Side-chain choices in a nanobody against a Paenibacillus nucleotidyltransferase domain protein

The target is a polymerase beta nucleotidyltransferase domain-containing protein from Paenibacillus.

Target sequence: MKKLSDQPDHLLIEQGLTSSQLEEIVNILVEHVNPASIILFGSFAKKKSRPDSDMDLAYIPDQQKPDAYERFRIAALIADKTGREVDLIDFEQASPVLRAQIIDSGLLLYEPDSLKRQLLFMRSLKEYAMLNEERREIIESRMREEPL

Starting nanobody, numbered sequentially rather than by an antibody scheme: EVQLVESGGGLVQPGGSLRLSCAASGFNIRLYGMSWVRQAPGKGLEWIGRIRNRGSTDYNPSLKSLVTISRDNSKNTLYLQMNSLRAEDTATYYCARPLSYVTDDDNSVDGLGYWGQGTTVTVSS

Computed backbone of the complex, before any changes:
């Protein structure tokens, strides 16, 4: 998975995200979630954001698993510190399609150790592949039913 | 601004012990995998080890019996305890911070973007 730190410095400047704001995001999530990983995705990861664009963040929980209310409050705290709306996703609760999107285009912001993410990513890609196999059979069955 | 200041170097006899300190400012050391690196006179850089964001440590296999890395997050300070010192441990010792909040498993100095000025340890009779 690509790291945010491996991206050109001008990417952050063009998108209006400072090093201080990145540290604040990481500090808040470490304090309140202590996650295995933090992943930036969506328009930021695709180089399409503006200084006022929403921020899409996913985390992989470890020992602490905030509920939806706690996650909303954490997202609000990050929004207050960064001046942006924040969409904060628990990766373990995300749909197979959203997980595949995050895996494909996400940028690693924080990760003390890669093992939990690597295992979870492998499981998520297997689940996505199984979903696509089911869709393929449905599509092929419909094509056989259209003889004209 | 990011600053790293090493201290505690000096002259020590063979078989002796020494504890080095690295005072960090401008960032929280708890968010990074911090490293110690050394350079003996006329030699290349040698990675000693790291303390990961959550406090676990990785060591250079050739040095792991001689060194212990620790930290005090409340003082924003990294430590290197060295024991049973030998003449070949004479070097300038650096603490270093990676560019990234992502801690890799590689045992190299690649990706260490901020360095202190170093502190010199001389092991001599």
């Amino acid at each position: 998975m690509k790291k945010l730190s491996d991206q050109p410095d001008h990417l952050l400047i063009e998108q209006g995200l400072t090093s201080s704001q990145l540290e604040e995001i990481v500090n808040i999530l470490v304090e309140h979630v202590n996650p295995a990983s933090i992943i930036l995705f969506g328009s930021f990861a695709k180089k399409k954001s503006r200084p006022d664009s929403d921020m899409d963040l996913a985390y992989i929980p470890d020992q602490q698993k905030p509920d939806a209310y706690e996650r909303f409050r954490i997202a609000a705290l990050i929004a207050d510190k960064t001046g942006r709306e924040v969409d904060l996703i628990d990766f373990e609760q995300a749909s197979p399609v959203l997980r595949a999107q995050i895996i494909d285009s996400g940028l690693l912001l924080y990760e003390p150790d890669s093992l939990k993410r690597q295992l979870l990513f492998m499981r998520s890609l297997k689940e996505y592949a199984m979903l696509n196999e089911e869709r393929r059979e449905i599509i092929e069955s419909r094509m056989r039913e259209e003889p004209l | 601004e990011v600053q790293l200041v090493e201290s505690g170097g000096g002259l020590v006899q063979p078989g002796g012990s020494l504890r080095l300190s690295c005072a960090a400012s401008g960032f929280n050391i708890r968010l990074y995998g911090m490293s110690w690196v050394r350079q003996a006179p006329g030699k290349g850089l040698e990675w000693i080890g790291r303390i990961r964001n959550r406090g676990s440590t990785d060591y250079n296999p050739s040095l792991k019996s001689l060194v212990t890395i620790s930290r005090d997050n409340s003082k924003n300070t990294l430590y290197l305890q060295m024991n049973s010192l030998r003449a070949e441990d004479t070097a300038t010792y650096y603490c270093a911070r990676p560019l990234s909040y992502v801690t890799d498993d590689d045992n190299s100095v690649d990706g260490l973007g901020y360095w202190g000025q170093g502190t010199t340890v001389t092991v001599s009779s």

All structures and binding outcomes here are computed predictions, not measurements.

The first variant changes V to E at position 102, in the binder's CDR3 loop, and is predicted to bind far more weakly than the starting design. V102 rests against the target's K3, L108, Y110 and E111, whereas the glutamate variant has no reliable bound structure. Burying a charge beside leucine and tyrosine probably costs more than the nearby lysine can repay. The starting design remains the current lead.

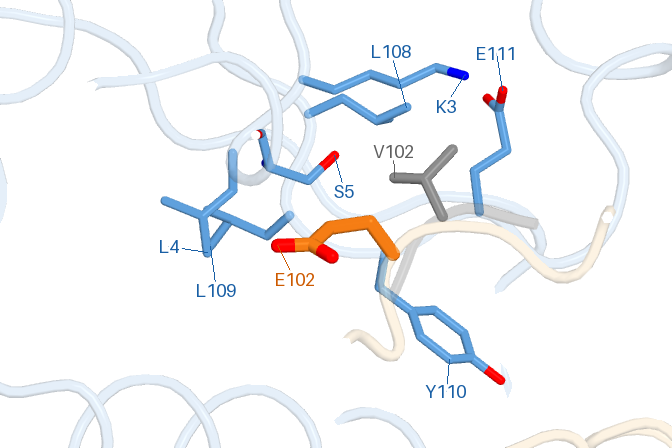
V to E at position 102, with the old side chain in gray, the new one in orange, and target residues including K3, L108 and Y110 in blue. Dashes in these pictures mark polar contacts in a single prediction; the text follows the consensus of the predictions, so the two can differ.

Introduced into the binder, V to W at position 102 gives a severely compromised predicted affinity. Tryptophan is hydrophobic, yet this binder also cannot be placed with confidence. The space beside the target's L108 and Y110 seems to select for size as well as chemistry.

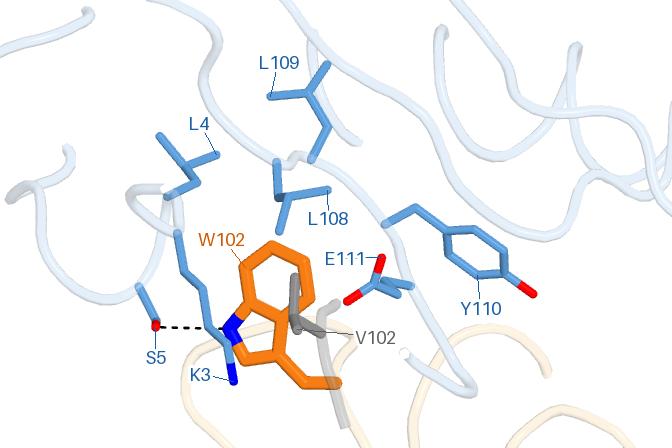
V to W at position 102, near the target's K3, L108, Y110 and E111.

The mutation D to S at position 105, in CDR3, is classed as neutral for predicted affinity. D105 lies near the target's D113, another negative charge, while serine makes no lasting contact. Removing that possible repulsion brings no evident gain, and the current lead keeps its aspartate.

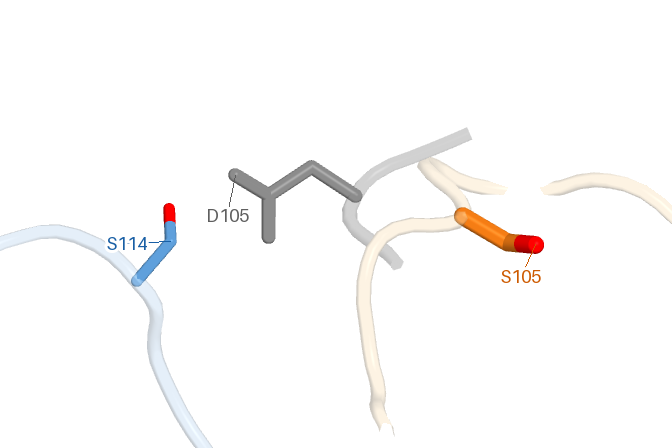
D to S at position 105, shown with the target's S114.

Against the target, N to W at position 53, in CDR2, makes for a far worse binder in the prediction. N53 fits against the target's Y110 and P112, and no dependable complex emerges once it is replaced. A large indole ring probably has too little room here.

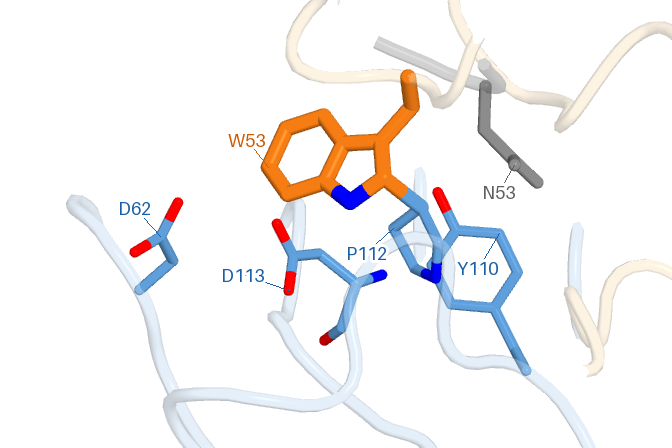
N to W at position 53, with the target's D62, Y110, P112 and D113.

For L to H at position 31, in CDR1, computed affinity is greatly diminished versus the current lead. L31 lies on a target helix, touching V26, N27 and V30. The histidine variant's placement is uncertain, but a polar ring is plausibly a poor partner for two valines.

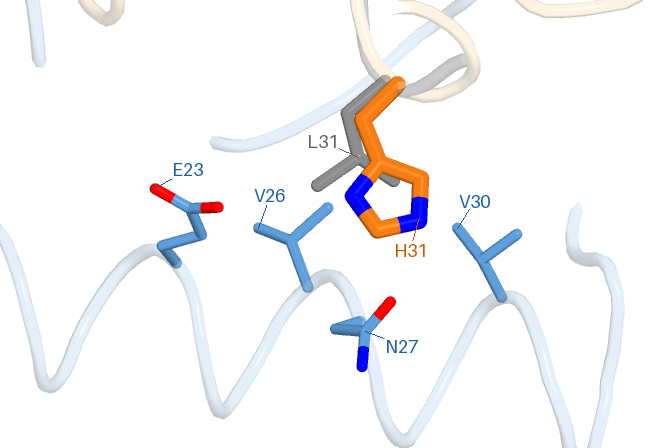
L to H at position 31, overlaid on the earlier design's pose beside the target's V26, N27 and V30.

With L to Y at position 31, the binder is expected to rank below the current lead. The loss is less severe than with histidine, though again there is no trustworthy bound model. Both results suggest that the target's V26 and V30 suit an aliphatic side chain better than a ring bearing polar atoms.

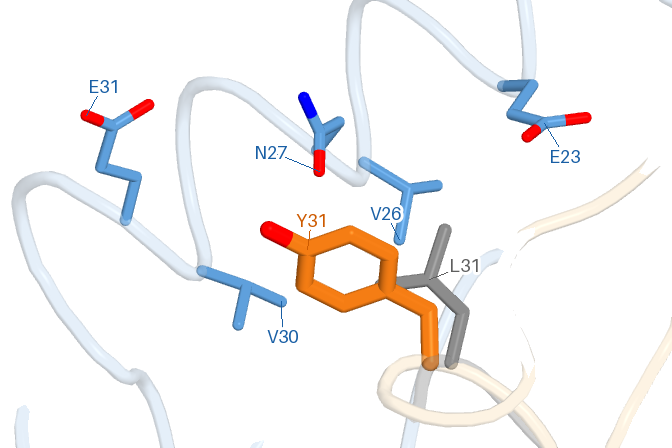
L to Y at position 31, overlaid on the earlier design's pose beside the target's V26, N27, V30 and E31.

A variant with R to L at position 30, also in CDR1, is predicted to bind far more weakly than the current lead. R30 only grazes the target's N27 and V30, yet the leucine variant finds no convincing way to sit on the target. Such light contacts do not explain so large a loss.

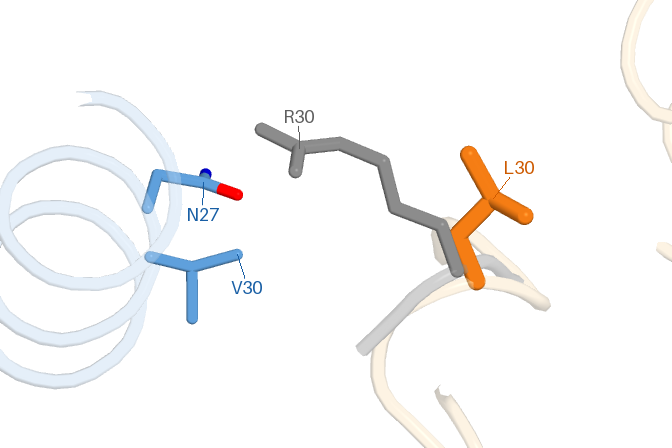
R to L at position 30, with the target's N27 and V30.

Introduced into CDR3, Y to M at position 101 gives an improved predicted affinity. Y101 touches the target's E23, V26, L109 and Y110, and its backbone hydrogen-bonds to that of E111. Methionine keeps all of these except L109, which the binder's V102 picks up, and the binder's N28 gains a backbone hydrogen bond with the target's E23. A flexible hydrophobic chain may settle between helix and strand more easily than a rigid ring. This variant becomes the current lead.

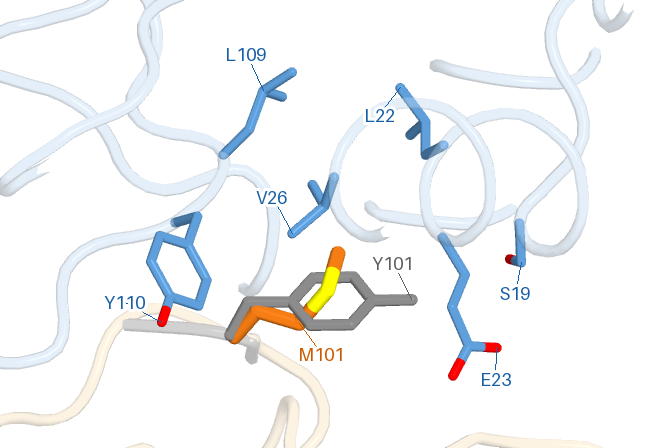
Y to M at position 101, among the target's L22, E23, V26, L109 and Y110.

The mutation D to P at position 104, in CDR3, is predicted to be affinity-enhancing. D104 forms a salt bridge with the target's K3, while proline has no persistent partner, and the binder's V102 loses touch with the target's K3 and L109. In exchange, the binder's Y32 presses against and hydrogen-bonds to the target's E23, and M101 reaches the target's L22. Proline restricts the backbone, so it may favor a loop shape that seats other residues better. The mutation is carried forward alongside M101.

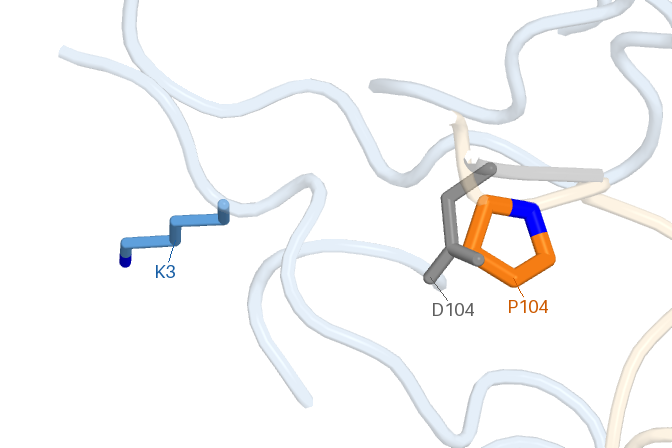
D to P at position 104, with the target's K3.

Changing V to Y at position 102 makes for a far worse predicted binder than the current lead. Tyrosine meets the same target residues as valine, L108, Y110 and E111, but the binder shifts. Its R54 loses packing against the target's D62, as does its T103 against the target's P112. As with tryptophan, excess bulk is the likely problem, here apparently pushing other contacts apart.

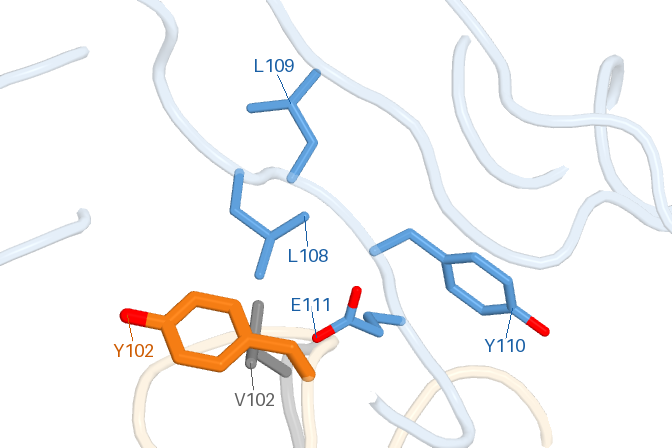
V to Y at position 102, beside the target's L108, L109, Y110 and E111.

For N to S at position 53 together with R to Q at position 54, modelled affinity is improved over the current lead. S53 hydrogen-bonds to the target's Y110, replacing asparagine's packing against Y110 and P112. Q54 retains contact with the target's P112 but gives up arginine's hydrogen bonds to N34 and P35 and its salt bridge with D62. The binder's D105 also no longer sits close to the target's D113. The lost polar contacts may be worth little once the cost of shedding water is paid, although neither mutation can be credited alone. Both join the current lead.

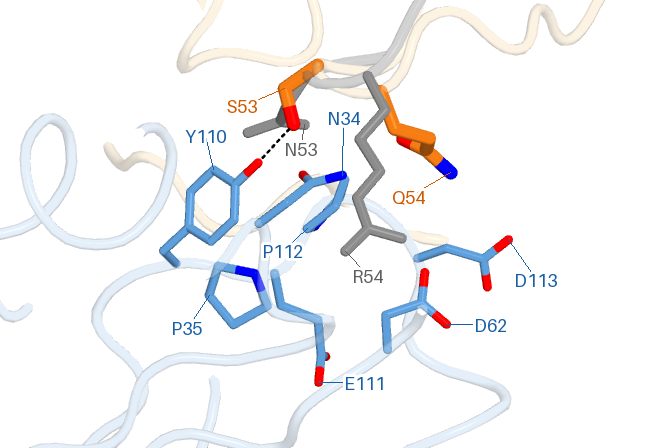
N to S at position 53 and R to Q at position 54, with the target's N34, P35, D62, Y110 and P112.

With Y to D at position 32, in CDR1, the binder is expected to rank far below the current lead. Y32 lies against the target's E23 and hydrogen-bonds to it, while the aspartate variant yields no reliable complex. The mutation removes the ring and probably sets one negative charge against another.

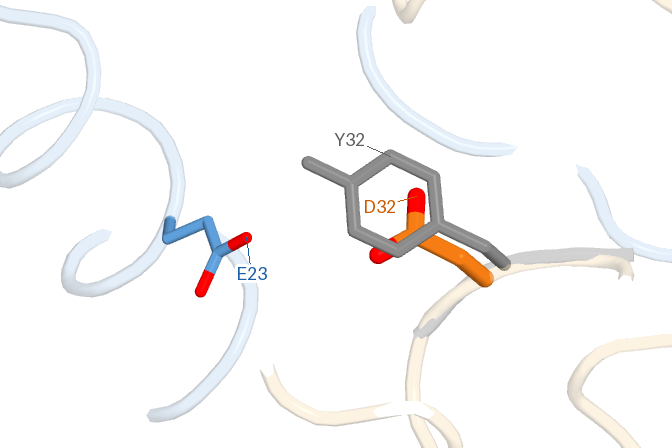
Y to D at position 32, overlaid on the earlier design's pose beside the target's E23.

A variant combining S to K at position 100 and D to P at position 105 is predicted to bind more weakly than the current lead. S100 only brushes the target's D6 and P8, and lysine does little more. Proline removes a hydrogen bond that D105 now makes with the target's S114. The binder's R52 and T103 gain contacts with the target's P112, but its N28 loses the bond to the target's E23. The lost bonds may outweigh the gains, though the two mutations cannot be judged separately.

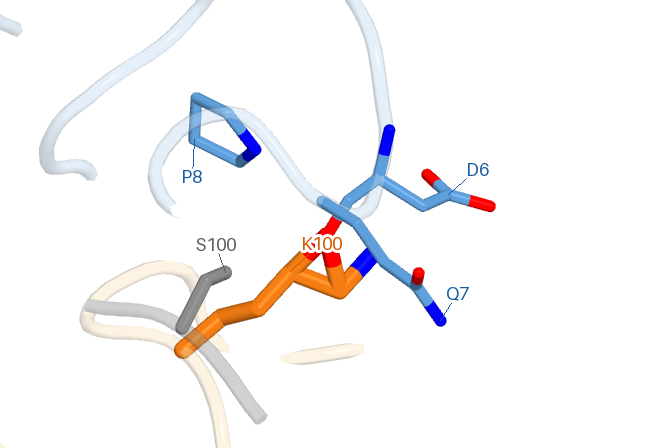
S to K at position 100, with the target's D6, Q7 and P8.

Introduced together, S to T at position 53 and Q to R at position 54 give a compromised predicted affinity. Threonine keeps the hydrogen bond to the target's Y110 and adds packing there. Arginine still touches the target's P112 and recovers bonds to N34, P35 and D62, but the binder's D105 again approaches the target's D113. That repulsion may contribute, although removing it with serine earlier makes little difference, so the contacts do not fully explain the result.

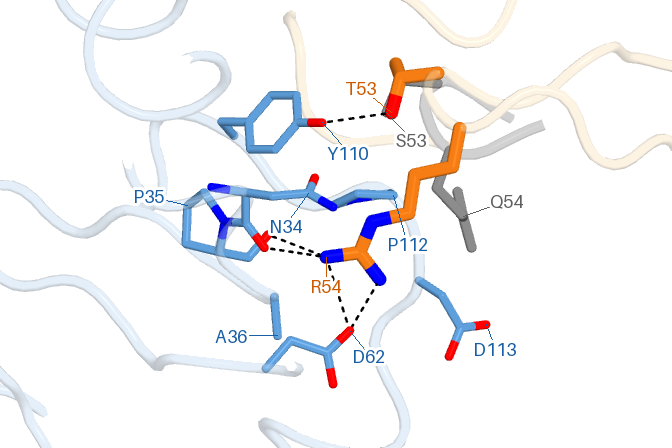
S to T at position 53 and Q to R at position 54, with the target's N34, P35, D62, Y110 and P112.

The pairing of S to Q at position 53 with M to I at position 101 is classed as strongly affinity-reducing in the prediction. In the current lead, S53 bonds to the target's Y110, and M101 spans the target's L22, E23, V26 and Y110. The variant's bound arrangement is unresolved. Glutamine may be too long, or isoleucine too branched near the backbone, and either or both could be responsible.

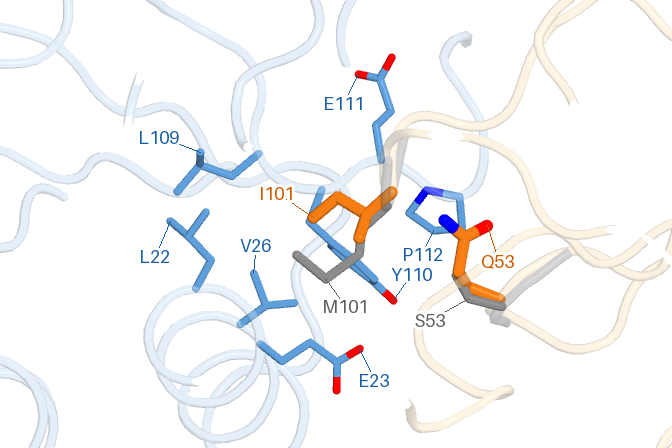
S to Q at position 53 and M to I at position 101, overlaid on the earlier design's pose with the target's L22, V26, Y110 and P112.

Against the target, T to A at position 103, in CDR3, makes for an essentially unchanged binder in the prediction. Alanine preserves both the backbone hydrogen bond with the target's E111 and the contact with P112, while the binder's N28 gains a hydrogen bond to the target's N27. Position 103 appears to work mainly through its backbone. The current lead keeps threonine.

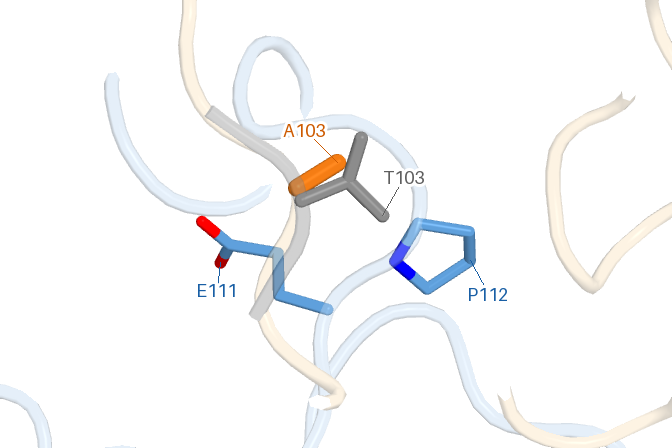
T to A at position 103, with the target's E111 and P112.

The best design overall carries N to S at position 53, R to Q at position 54, Y to M at position 101 and D to P at position 104. It is predicted to bind far better than the starting design, and its interface is modelled with confidence.

Final sequence: EVQLVESGGGLVQPGGSLRLSCAASGFNIRLYGMSWVRQAPGKGLEWIGRIRSQGSTDYNPSLKSLVTISRDNSKNTLYLQMNSLRAEDTATYYCARPLSMVTPDDNSVDGLGYWGQGTTVTVSS

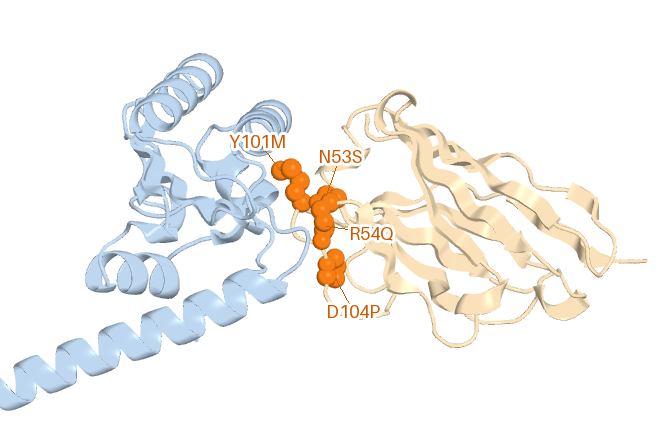
The whole final complex, with the target in pale blue, the binder in pale orange, and side chains that differ from the start as orange spheres.

The predictions favor a CDR3 that lies along the target's L108 to P112, with binder positions 101 and 103 making backbone hydrogen bonds to the target's E111. They prefer flexible, hydrophobic methionine at 101 and compact valine at 102, where glutamate and large rings are best avoided. Position 103 accepts threonine or alanine, and 104 does better with proline than with a salt-bridging aspartate.

In CDR1, facing the target helix from E23 to V30, they favor keeping R30, an aliphatic leucine at 31 and a hydrogen-bonding tyrosine at 32, and avoiding polar rings at 31 or an acid at 32. In CDR2, beside the target's Y110 and P112, they favor small, polar serine at 53 paired with neutral glutamine at 54, and disfavor bulk at 53. Across this site, predicted binding appears to depend more on side chains that fit their spaces than on extra salt bridges.